The target is an RHS repeat protein from Idiomarinaceae.

Target sequence: MNGTSTTLSYDGIGRVTQRSSGDVNETFSYDNCSYGVGKLCRTTDRAGSTDYDYTAAGQLASMTRSILGASYTTQWVYDDEGRVIEISYPSGILVDYEYDGMVVK

Starting nanobody (VHH) sequence: QVQLVESGGALVQPGGSLRLSCAASGFTISESSSRWYRQAPGKEREWVAGMNPTGTITSYEDSVKGRFTISRDDARNTVYLQMNSLKPEDTAVYYCNVLYRRSYWGQGTQVTVSS

Folding the sequences together gives this model.
Amino acid sequence: MNGTSTTLSYDGIGRVTQRSSGDVNETFSYDNCSYGVGKLCRTTDRAGSTDYDYTAAGQLASMTRSILGASYTTQWVYDDEGRVIEISYPSGILVDYEYDGMVVK
Amino acid sequence: QVQLVESGGALVQPGGSLRLSCAASGFTISESSSRWYRQAPGKEREWVAGMNPTGTITSYEDSVKGRFTISRDDARNTVYLQMNSLKPEDTAVYYCNVLYRRSYWGQGTQVTVSS
């Protein structure tokens, strides 16, 4: 099906809060998550939602995709220099990184 | 200052159960990834179980799946390892490991399963 025009909605400071085009309908919410002031905290689409949380340093700490009643969470752990030292995947896999060489669990 | 203190290690008969505790201080446990490792005499330290910071993802080494459960009590700032159906090959020093900006280790607690 060919798309039509895109419609955008904005909050009071000019950030996109909704995008609609054909059968696409997405929402975007800001500020209301862990350390989330000034940051994207939640999106929705026709299949479900995605939620974000951040570290105190402003880096992405978690992302949770919710579809059909199930949730899939990815998480990041950072060192004092802001480099990723572990990623947790929804499958249960944990991958660790060492920055004098890569270490995989 | 970050500190991890393990407890609950004991001598137990095969088929028995133990619950290990790892009490954390100096940080909030729900902001970190938590793991249990073990080391038997003459062997390398091996990963046993892990839990992501929110506690929504847990994972286990194949030989302990279905017998061991990692869990957490955020109010007590403590992570646990429930060990059921213990076997002589589970005999080891068990270590708590936390990833919170860097890796921290406890001093270990001895589990002995006598045949």

All structures and binding effects here are computed, not measured, and may be mistaken.

## Trial 1: positions 54 and 102

The binder, numbered sequentially along its chain, takes p.Thr54His in CDR2 and p.Arg102Tyr in CDR3. The template, meaning the best design so far, is the starting nanobody, which has no reliable docking position from which to read contacts. In this variant, the binder's predicted hold on the target is weaker. Its placement is also uncertain, and both edits are dropped.

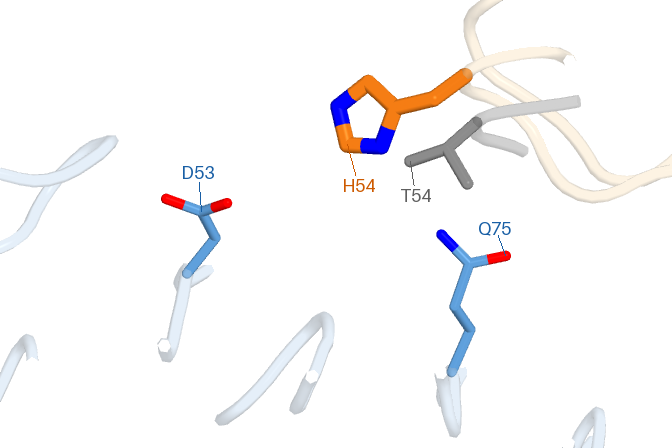
Binder edit p.Thr54His with target Asp53 and Gln75, showing the old side chain in gray, the new one in orange and target residues in blue. Dashes in these pictures mark polar contacts in a single prediction; the text follows the consensus of the predictions, so the two can differ.

## Trial 2: positions 52 and 59

In CDR2, p.Asn52Ser shortens a polar side chain and p.Ser59Asp adds a negative charge. Checked in silico, the pair looks like a binder downgrade. No dependable contacts explain why, and the template stays.

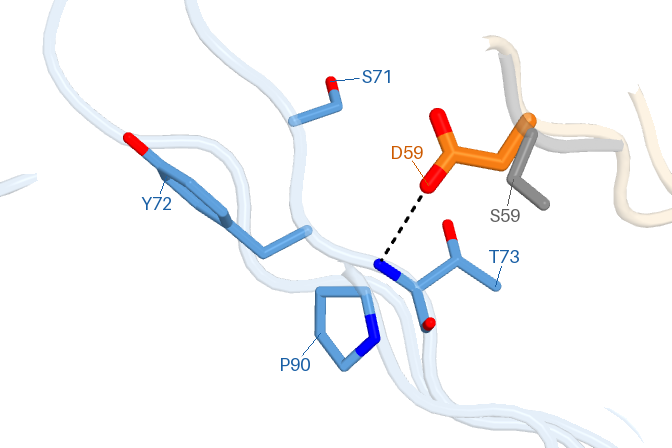
Binder edit p.Ser59Asp with target Ser71, Tyr72, Thr73 and Pro90, the old binder overlaid on the new pose.

## Trial 3: positions 57, 101 and 102

The edit p.Ile57Trp adds bulk to CDR2, while p.Arg101Asn and p.Arg102Asp turn CDR3 from positive to negative. Together they are expected to lower affinity for the target. The binding mode remains unresolved, and none is kept.

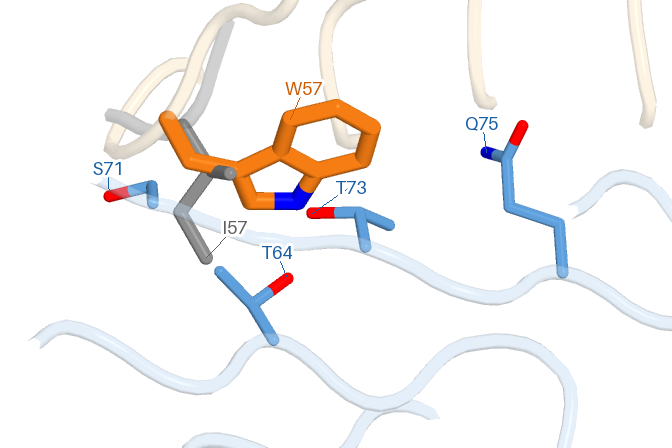
Binder edit p.Ile57Trp with target Thr64, Ser71, Thr73 and Gln75, the old binder overlaid on the new pose.

## Trial 4: positions 56 and 102

A methyl removal in CDR2, p.Thr56Ser, with a charge reversal in CDR3, p.Arg102Asp, weakens predicted binding. There is no trustworthy geometry to interpret, and both are discarded.

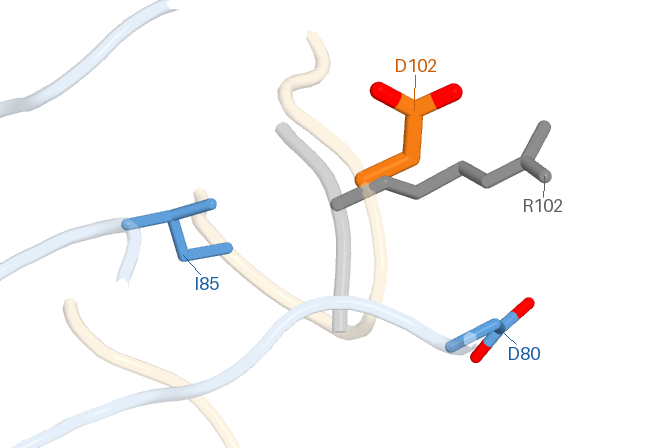
Binder edit p.Arg102Asp with target Asp80 and Ile85.

## Trial 5: positions 59 and 99

Here p.Ser59Glu puts an acid in CDR2 and p.Leu99Tyr an aromatic ring in CDR3. The variant's modelled hold on the target is weaker. Its docking is too uncertain to show a cause, and the template stands.

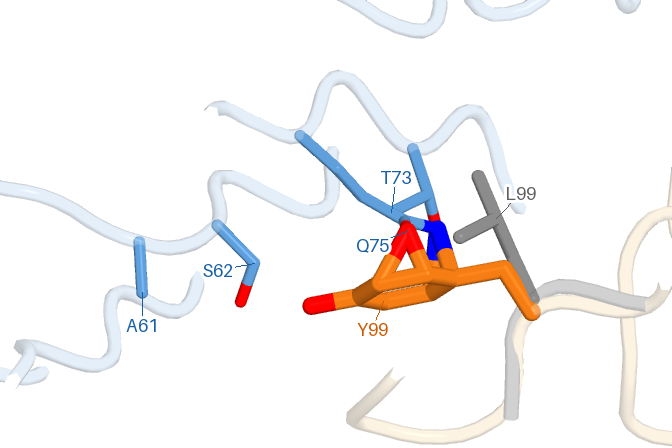
Binder edit p.Leu99Tyr with target Ala61, Ser62, Thr73 and Gln75, the old binder overlaid on the new pose.

## Trial 6: positions 53, 56 and 101

CDR2 loses its proline through p.Pro53Val and gains a charge through p.Thr56Arg, while CDR3 takes p.Arg101Tyr. Checked in silico, the set looks like a downgrade. The binder still has no clear seat, and the edits are left behind.

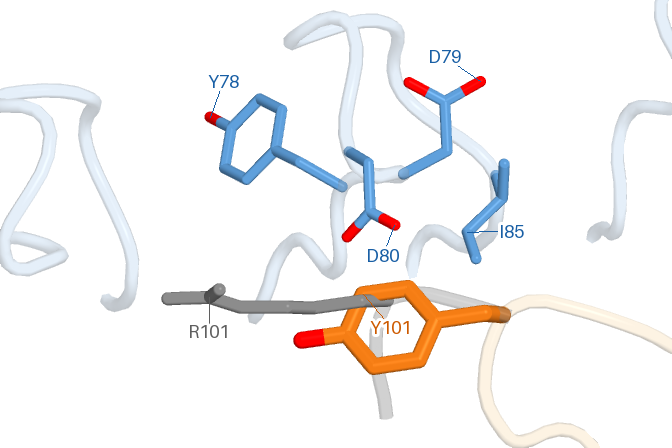
Binder edit p.Arg101Tyr with target Tyr78, Asp79, Asp80 and Ile85.

## Trial 7: positions 33, 56 and 57

Larger polar side chains enter CDR1 with p.Ser33Asn and CDR2 with p.Thr56Gln and p.Ile57Arg. The combination is expected to lower affinity. No structural reason can be read, and it is not retained.

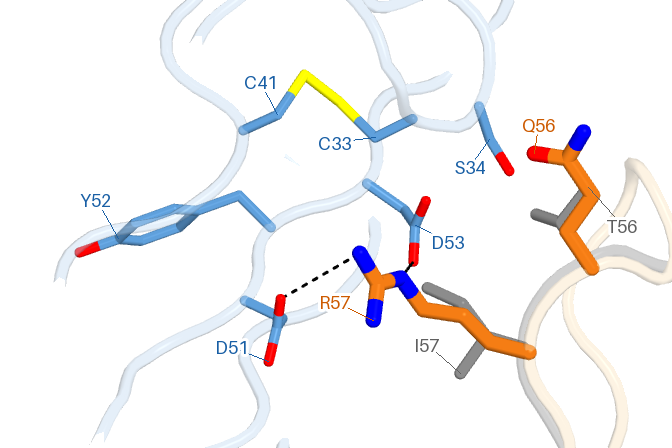
Binder edits p.Ile57Arg and p.Thr56Gln with target Cys33, Ser34, Cys41 and Asp51 to Asp53, the old binder overlaid on the new pose.

## Trial 8: position 99

The conservative CDR3 edit p.Leu99Ile, which moves the side chain's branch next to the backbone, weakens computed binding. Neither residue has contacts that can be trusted, and the template keeps leucine.

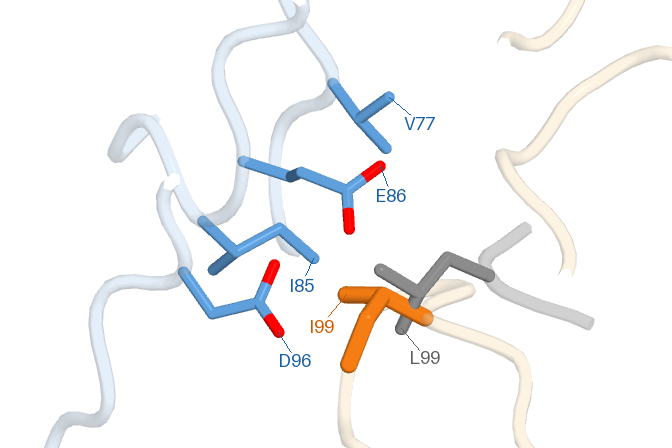
Binder edit p.Leu99Ile with target Val77, Ile85, Glu86 and Asp96.

## Trial 9: position 100

In CDR3, p.Tyr100Lys exchanges an aromatic ring for a flexible, positively charged chain. The binder's predicted hold is weaker in this variant. With its placement unresolved, the cause is unknown, and tyrosine stays.

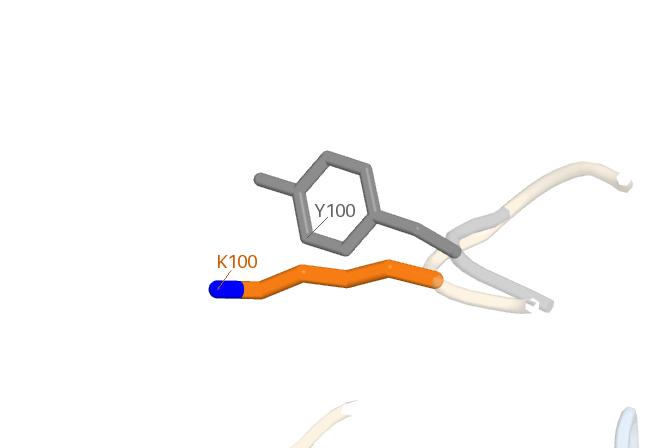
Binder edit p.Tyr100Lys, the old binder overlaid on the new pose, with no target residue near enough to draw.

## Trial 10: positions 53, 54 and 57

The edits p.Pro53Ser, p.Thr54Val and p.Ile57Ser redistribute the polar and nonpolar groups of CDR2. In silico, they look like a downgrade. No convincing complex emerges, so the starting nanobody remains the template.

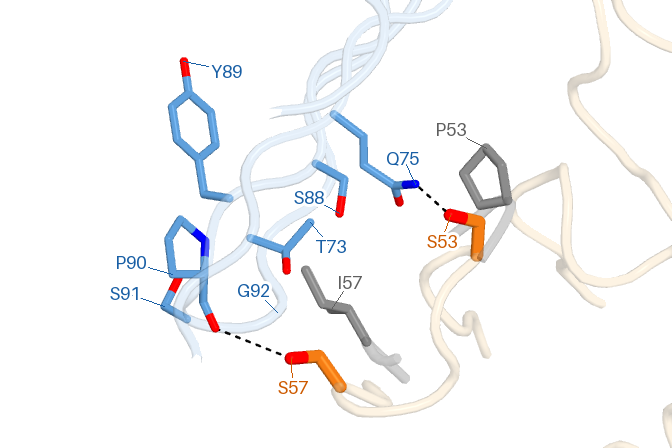
Binder edits p.Ile57Ser and p.Pro53Ser with target Thr73, Gln75 and Ser88 to Gly92.

## Trial 11: positions 35, 56 and 99

This trial combines p.Arg35Lys in CDR1, p.Thr56Gly in CDR2 and p.Leu99Ile in CDR3, replacing residues with no assignable partners. The edits are expected to raise affinity for the target, and all three enter the template.

The binder now has a credible position on the target's strands. Its Lys35 forms salt bridges with target Glu86 and Asp96 and rests against Leu94. Binder Ile99 lies against target Ile85 and Glu86, while Gly56 makes no lasting contact.

Lysine plausibly suits this patch because its amine can serve both acids while its carbon chain covers the leucine. Glycine may let CDR2 bend differently. No single edit can take the credit, and since p.Leu99Ile alone is unfavorable in trial 8, any benefit from it seems to depend on its companions.

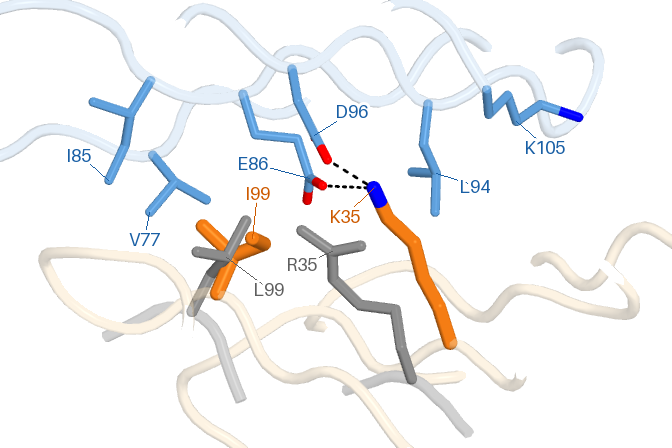
Binder edits p.Leu99Ile and p.Arg35Lys with target Val77, Ile85, Glu86, Leu94 and Asp96.

## Trial 12: positions 33, 57 and 59

The edits are p.Ser33Tyr in CDR1, with p.Ile57Met and p.Ser59Ile in CDR2. In the template, Ser33 hydrogen-bonds to target Glu86, and Ser59 sits against target Gly92, hydrogen-bonding to its backbone. Binder Ile57 only grazes target Thr73 and Tyr89 to Gly92.

This triple substitution greatly weakens predicted binding and is rejected. The binder no longer docks reliably. Replacing two small, hydrogen-bonded serines with bulky residues probably costs those bonds and crowds the interface, though the methionine may also contribute.

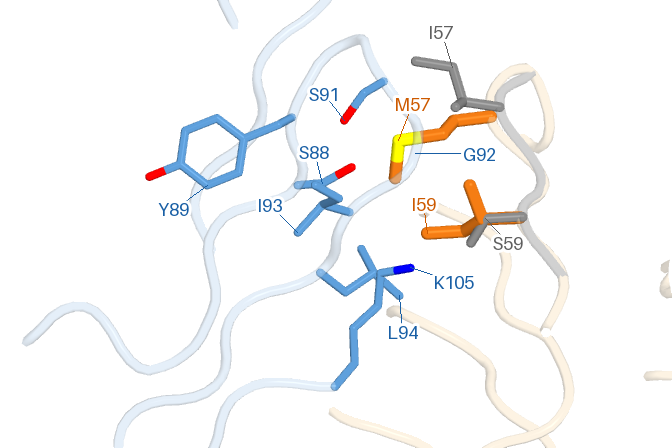
Binder edits p.Ile57Met and p.Ser59Ile with target Ser88, Tyr89 and Ser91 to Leu94, the variant overlaid on the earlier pose.

## Trial 13: position 101

In CDR3, p.Arg101Asn replaces an arginine that forms a salt bridge with Asp80, in a target loop. In this variant, the binder's predicted hold is about the same, so the template keeps arginine.

The new Asn101 hydrogen-bonds to that same aspartate. A neutral donor can apparently stand in for the charged one, perhaps because surface salt bridges often gain little over contact with water.

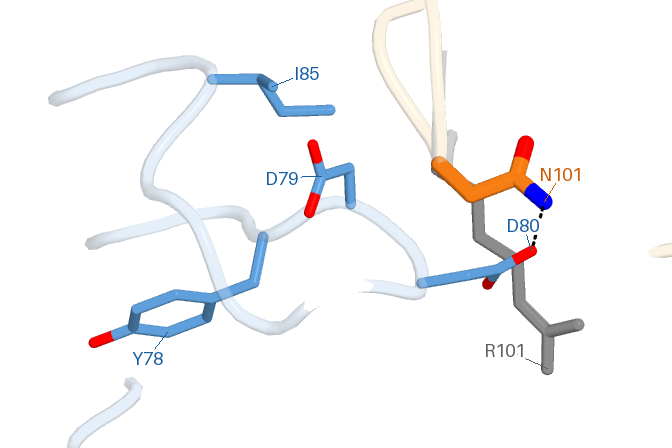
Binder edit p.Arg101Asn with target Tyr78, Asp79, Asp80 and Ile85.

## Trial 14: position 33

The edit p.Ser33Gly removes the side chain of the CDR1 serine that hydrogen-bonds to target Glu86. Checked in silico, it looks like a binder upgrade and joins the template.

Gly33 bonds to target Glu86 through its backbone, and binder Ser103 gains a backbone hydrogen bond to target Glu98. The hydroxyl therefore seems dispensable. Glycine's small size and flexibility may let the main chain settle closer to the target strand, with effects reaching CDR3.

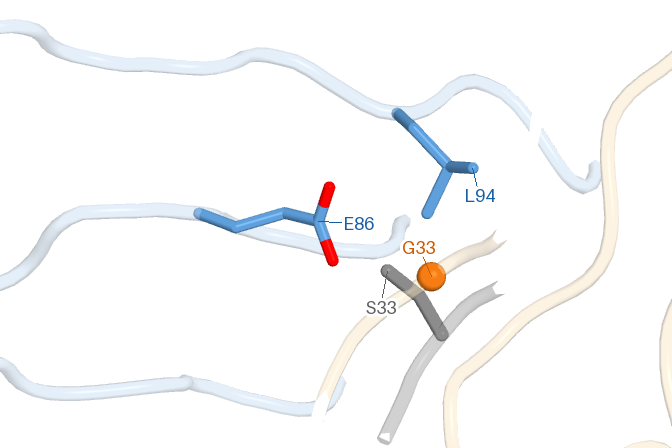
Binder edit p.Ser33Gly with target Glu86 and Leu94.

## Trial 15: positions 32, 33 and 51

CDR1 takes p.Ser32Gly and p.Gly33Glu, and CDR2 takes p.Met51Leu. Beforehand, binder Gly33 has its backbone bond to target Glu86, Ser32 brushes target Val77 and Glu86, and Met51 just reaches target Leu94. The edits are expected to lower affinity sharply, and none is carried forward.

The variant has no well-defined placement. A likely cause is that Glu33 brings bulk and negative charge beside target Glu86, although its effect is not separated from the other two.

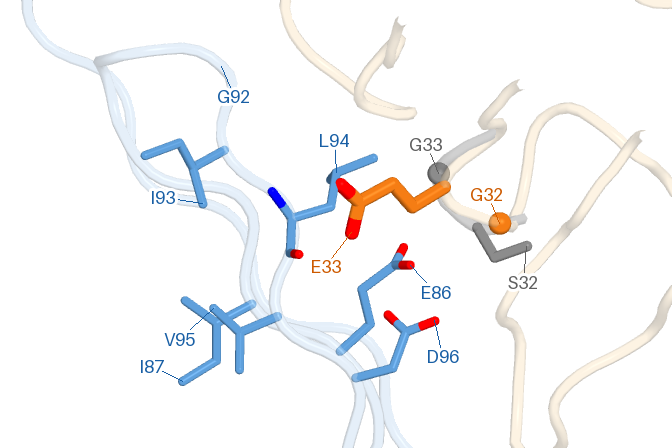
Binder edits p.Gly33Glu and p.Ser32Gly with target Glu86, Ile87 and Gly92 to Asp96, the variant overlaid on the earlier pose.

## Trial 16: positions 31 and 32

The CDR1 edits p.Glu31Leu and p.Ser32Phe replace residues in light contact with target Val77, with Ser32 also skimming target Glu86. This hydrophobic pair severely weakens modelled binding, and the template is unchanged.

No reliable contacts remain. A nearby valine does not guarantee room for larger nonpolar groups: the phenyl ring may not fit, or the two edits may reshape the loop that presents Gly33.

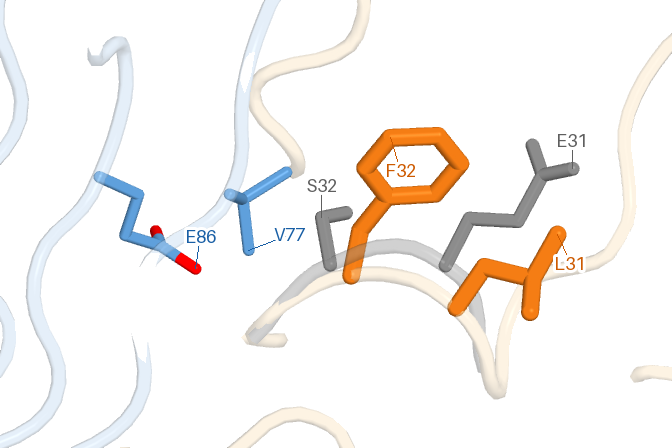
Binder edits p.Ser32Phe and p.Glu31Leu with target Val77 and Glu86.

## Trial 17: positions 52 and 58

In CDR2, p.Asn52Asp alters a residue hydrogen-bonded to target Gln75, and p.Thr58Phe one at the fringe of target Ser91 and Gly92. The variant's predicted hold on the target is far weaker, and both edits are dropped.

Its docking becomes uncertain. Aspartate has nearly the shape of asparagine, but its charged side chain cannot donate a hydrogen bond, which may upset the pairing with target Gln75. The bulk of Phe58 could equally be responsible.

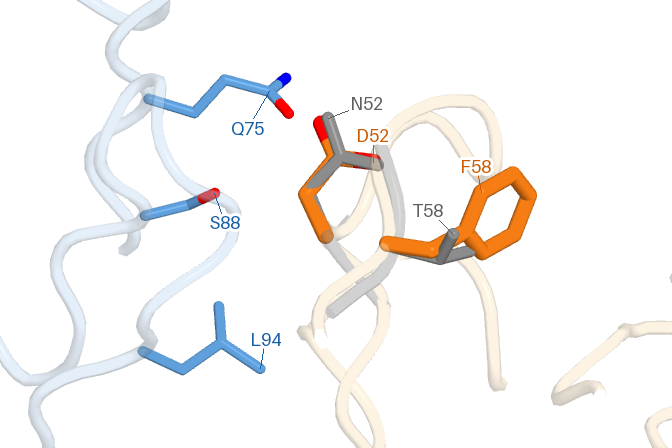
Binder edits p.Asn52Asp and p.Thr58Phe with target Gln75, Ser88 and Leu94, the variant overlaid on the earlier pose.

## Trial 18: positions 54 and 101

This trial pairs p.Thr54Ser in CDR2 with p.Arg101Asn in CDR3. Binder Thr54 leans on target Gln75 and hydrogen-bonds to it, while Arg101 has its salt bridge with target Asp80. Checked in silico, the pair looks like an upgrade, and both edits are kept.

Ser54 bonds to target Gln75 through both backbone and side chain. Asn101 nestles against target Asp79 and Asp80, hydrogen-bonding to the latter's backbone and side chain, and binder Ser32 now sits firmly against target Val77. The shorter residues may allow a closer fit. Because p.Arg101Asn alone is roughly neutral on an earlier template, the gain could come from p.Thr54Ser or from the combination.

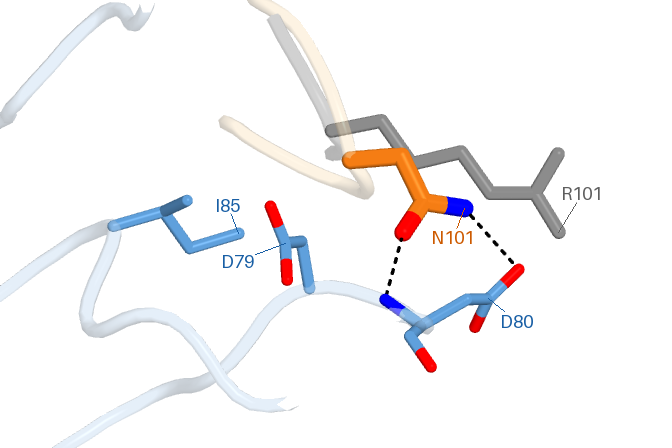
Binder edit p.Arg101Asn with target Asp79, Asp80 and Ile85.

## The resulting design

The best design is that of trial 18, carrying p.Ser33Gly, p.Arg35Lys, p.Thr54Ser, p.Thr56Gly, p.Leu99Ile and p.Arg101Asn. It is predicted to be a far better binder than the start, with moderate confidence in its interface.

Final sequence: QVQLVESGGALVQPGGSLRLSCAASGFTISESGSKWYRQAPGKEREWVAGMNPSGGITSYEDSVKGRFTISRDDARNTVYLQMNSLKPEDTAVYYCNVIYNRSYWGQGTQVTVSS

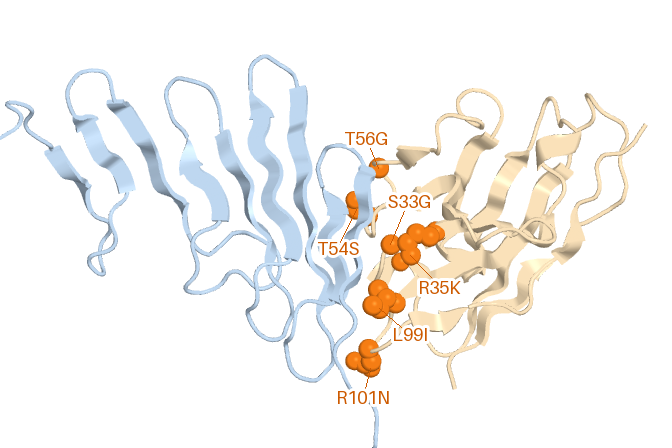
The whole final complex, with the target in pale blue, the binder in pale orange and side chains that differ from the start as orange spheres.

## What this target wants from a binder

The predictions favor a close fit to an acidic stretch of strands and loops. At its center, they favor lysine at binder position 35, pairing with target Glu86 and Asp96 and covering Leu94. Alongside it go glycine at 33, offering its backbone to target Glu86, and isoleucine at 99, lying against target Ile85, Glu86 and Asp96. Of these, only Gly33 shows a predicted benefit as a single edit.

Around that center, compact and mostly neutral polar residues are favored. Binder Asn52 and Ser54 hydrogen-bond to target Gln75, with Pro53 resting against it. Binder Ser59 bonds to the backbone of target Gly92, and Ser32 meets target Val77. Position 101 suits a hydrogen-bond donor for target Asp80 and seems not to need a positive charge.

The predictions disfavor variants with bulky residues at binder positions 32, 33, 58 or 59, or with acids at 33 or 52. All of those losses come from combined edits, so they are cautions about crowding and added negative charge more than verdicts on any one residue.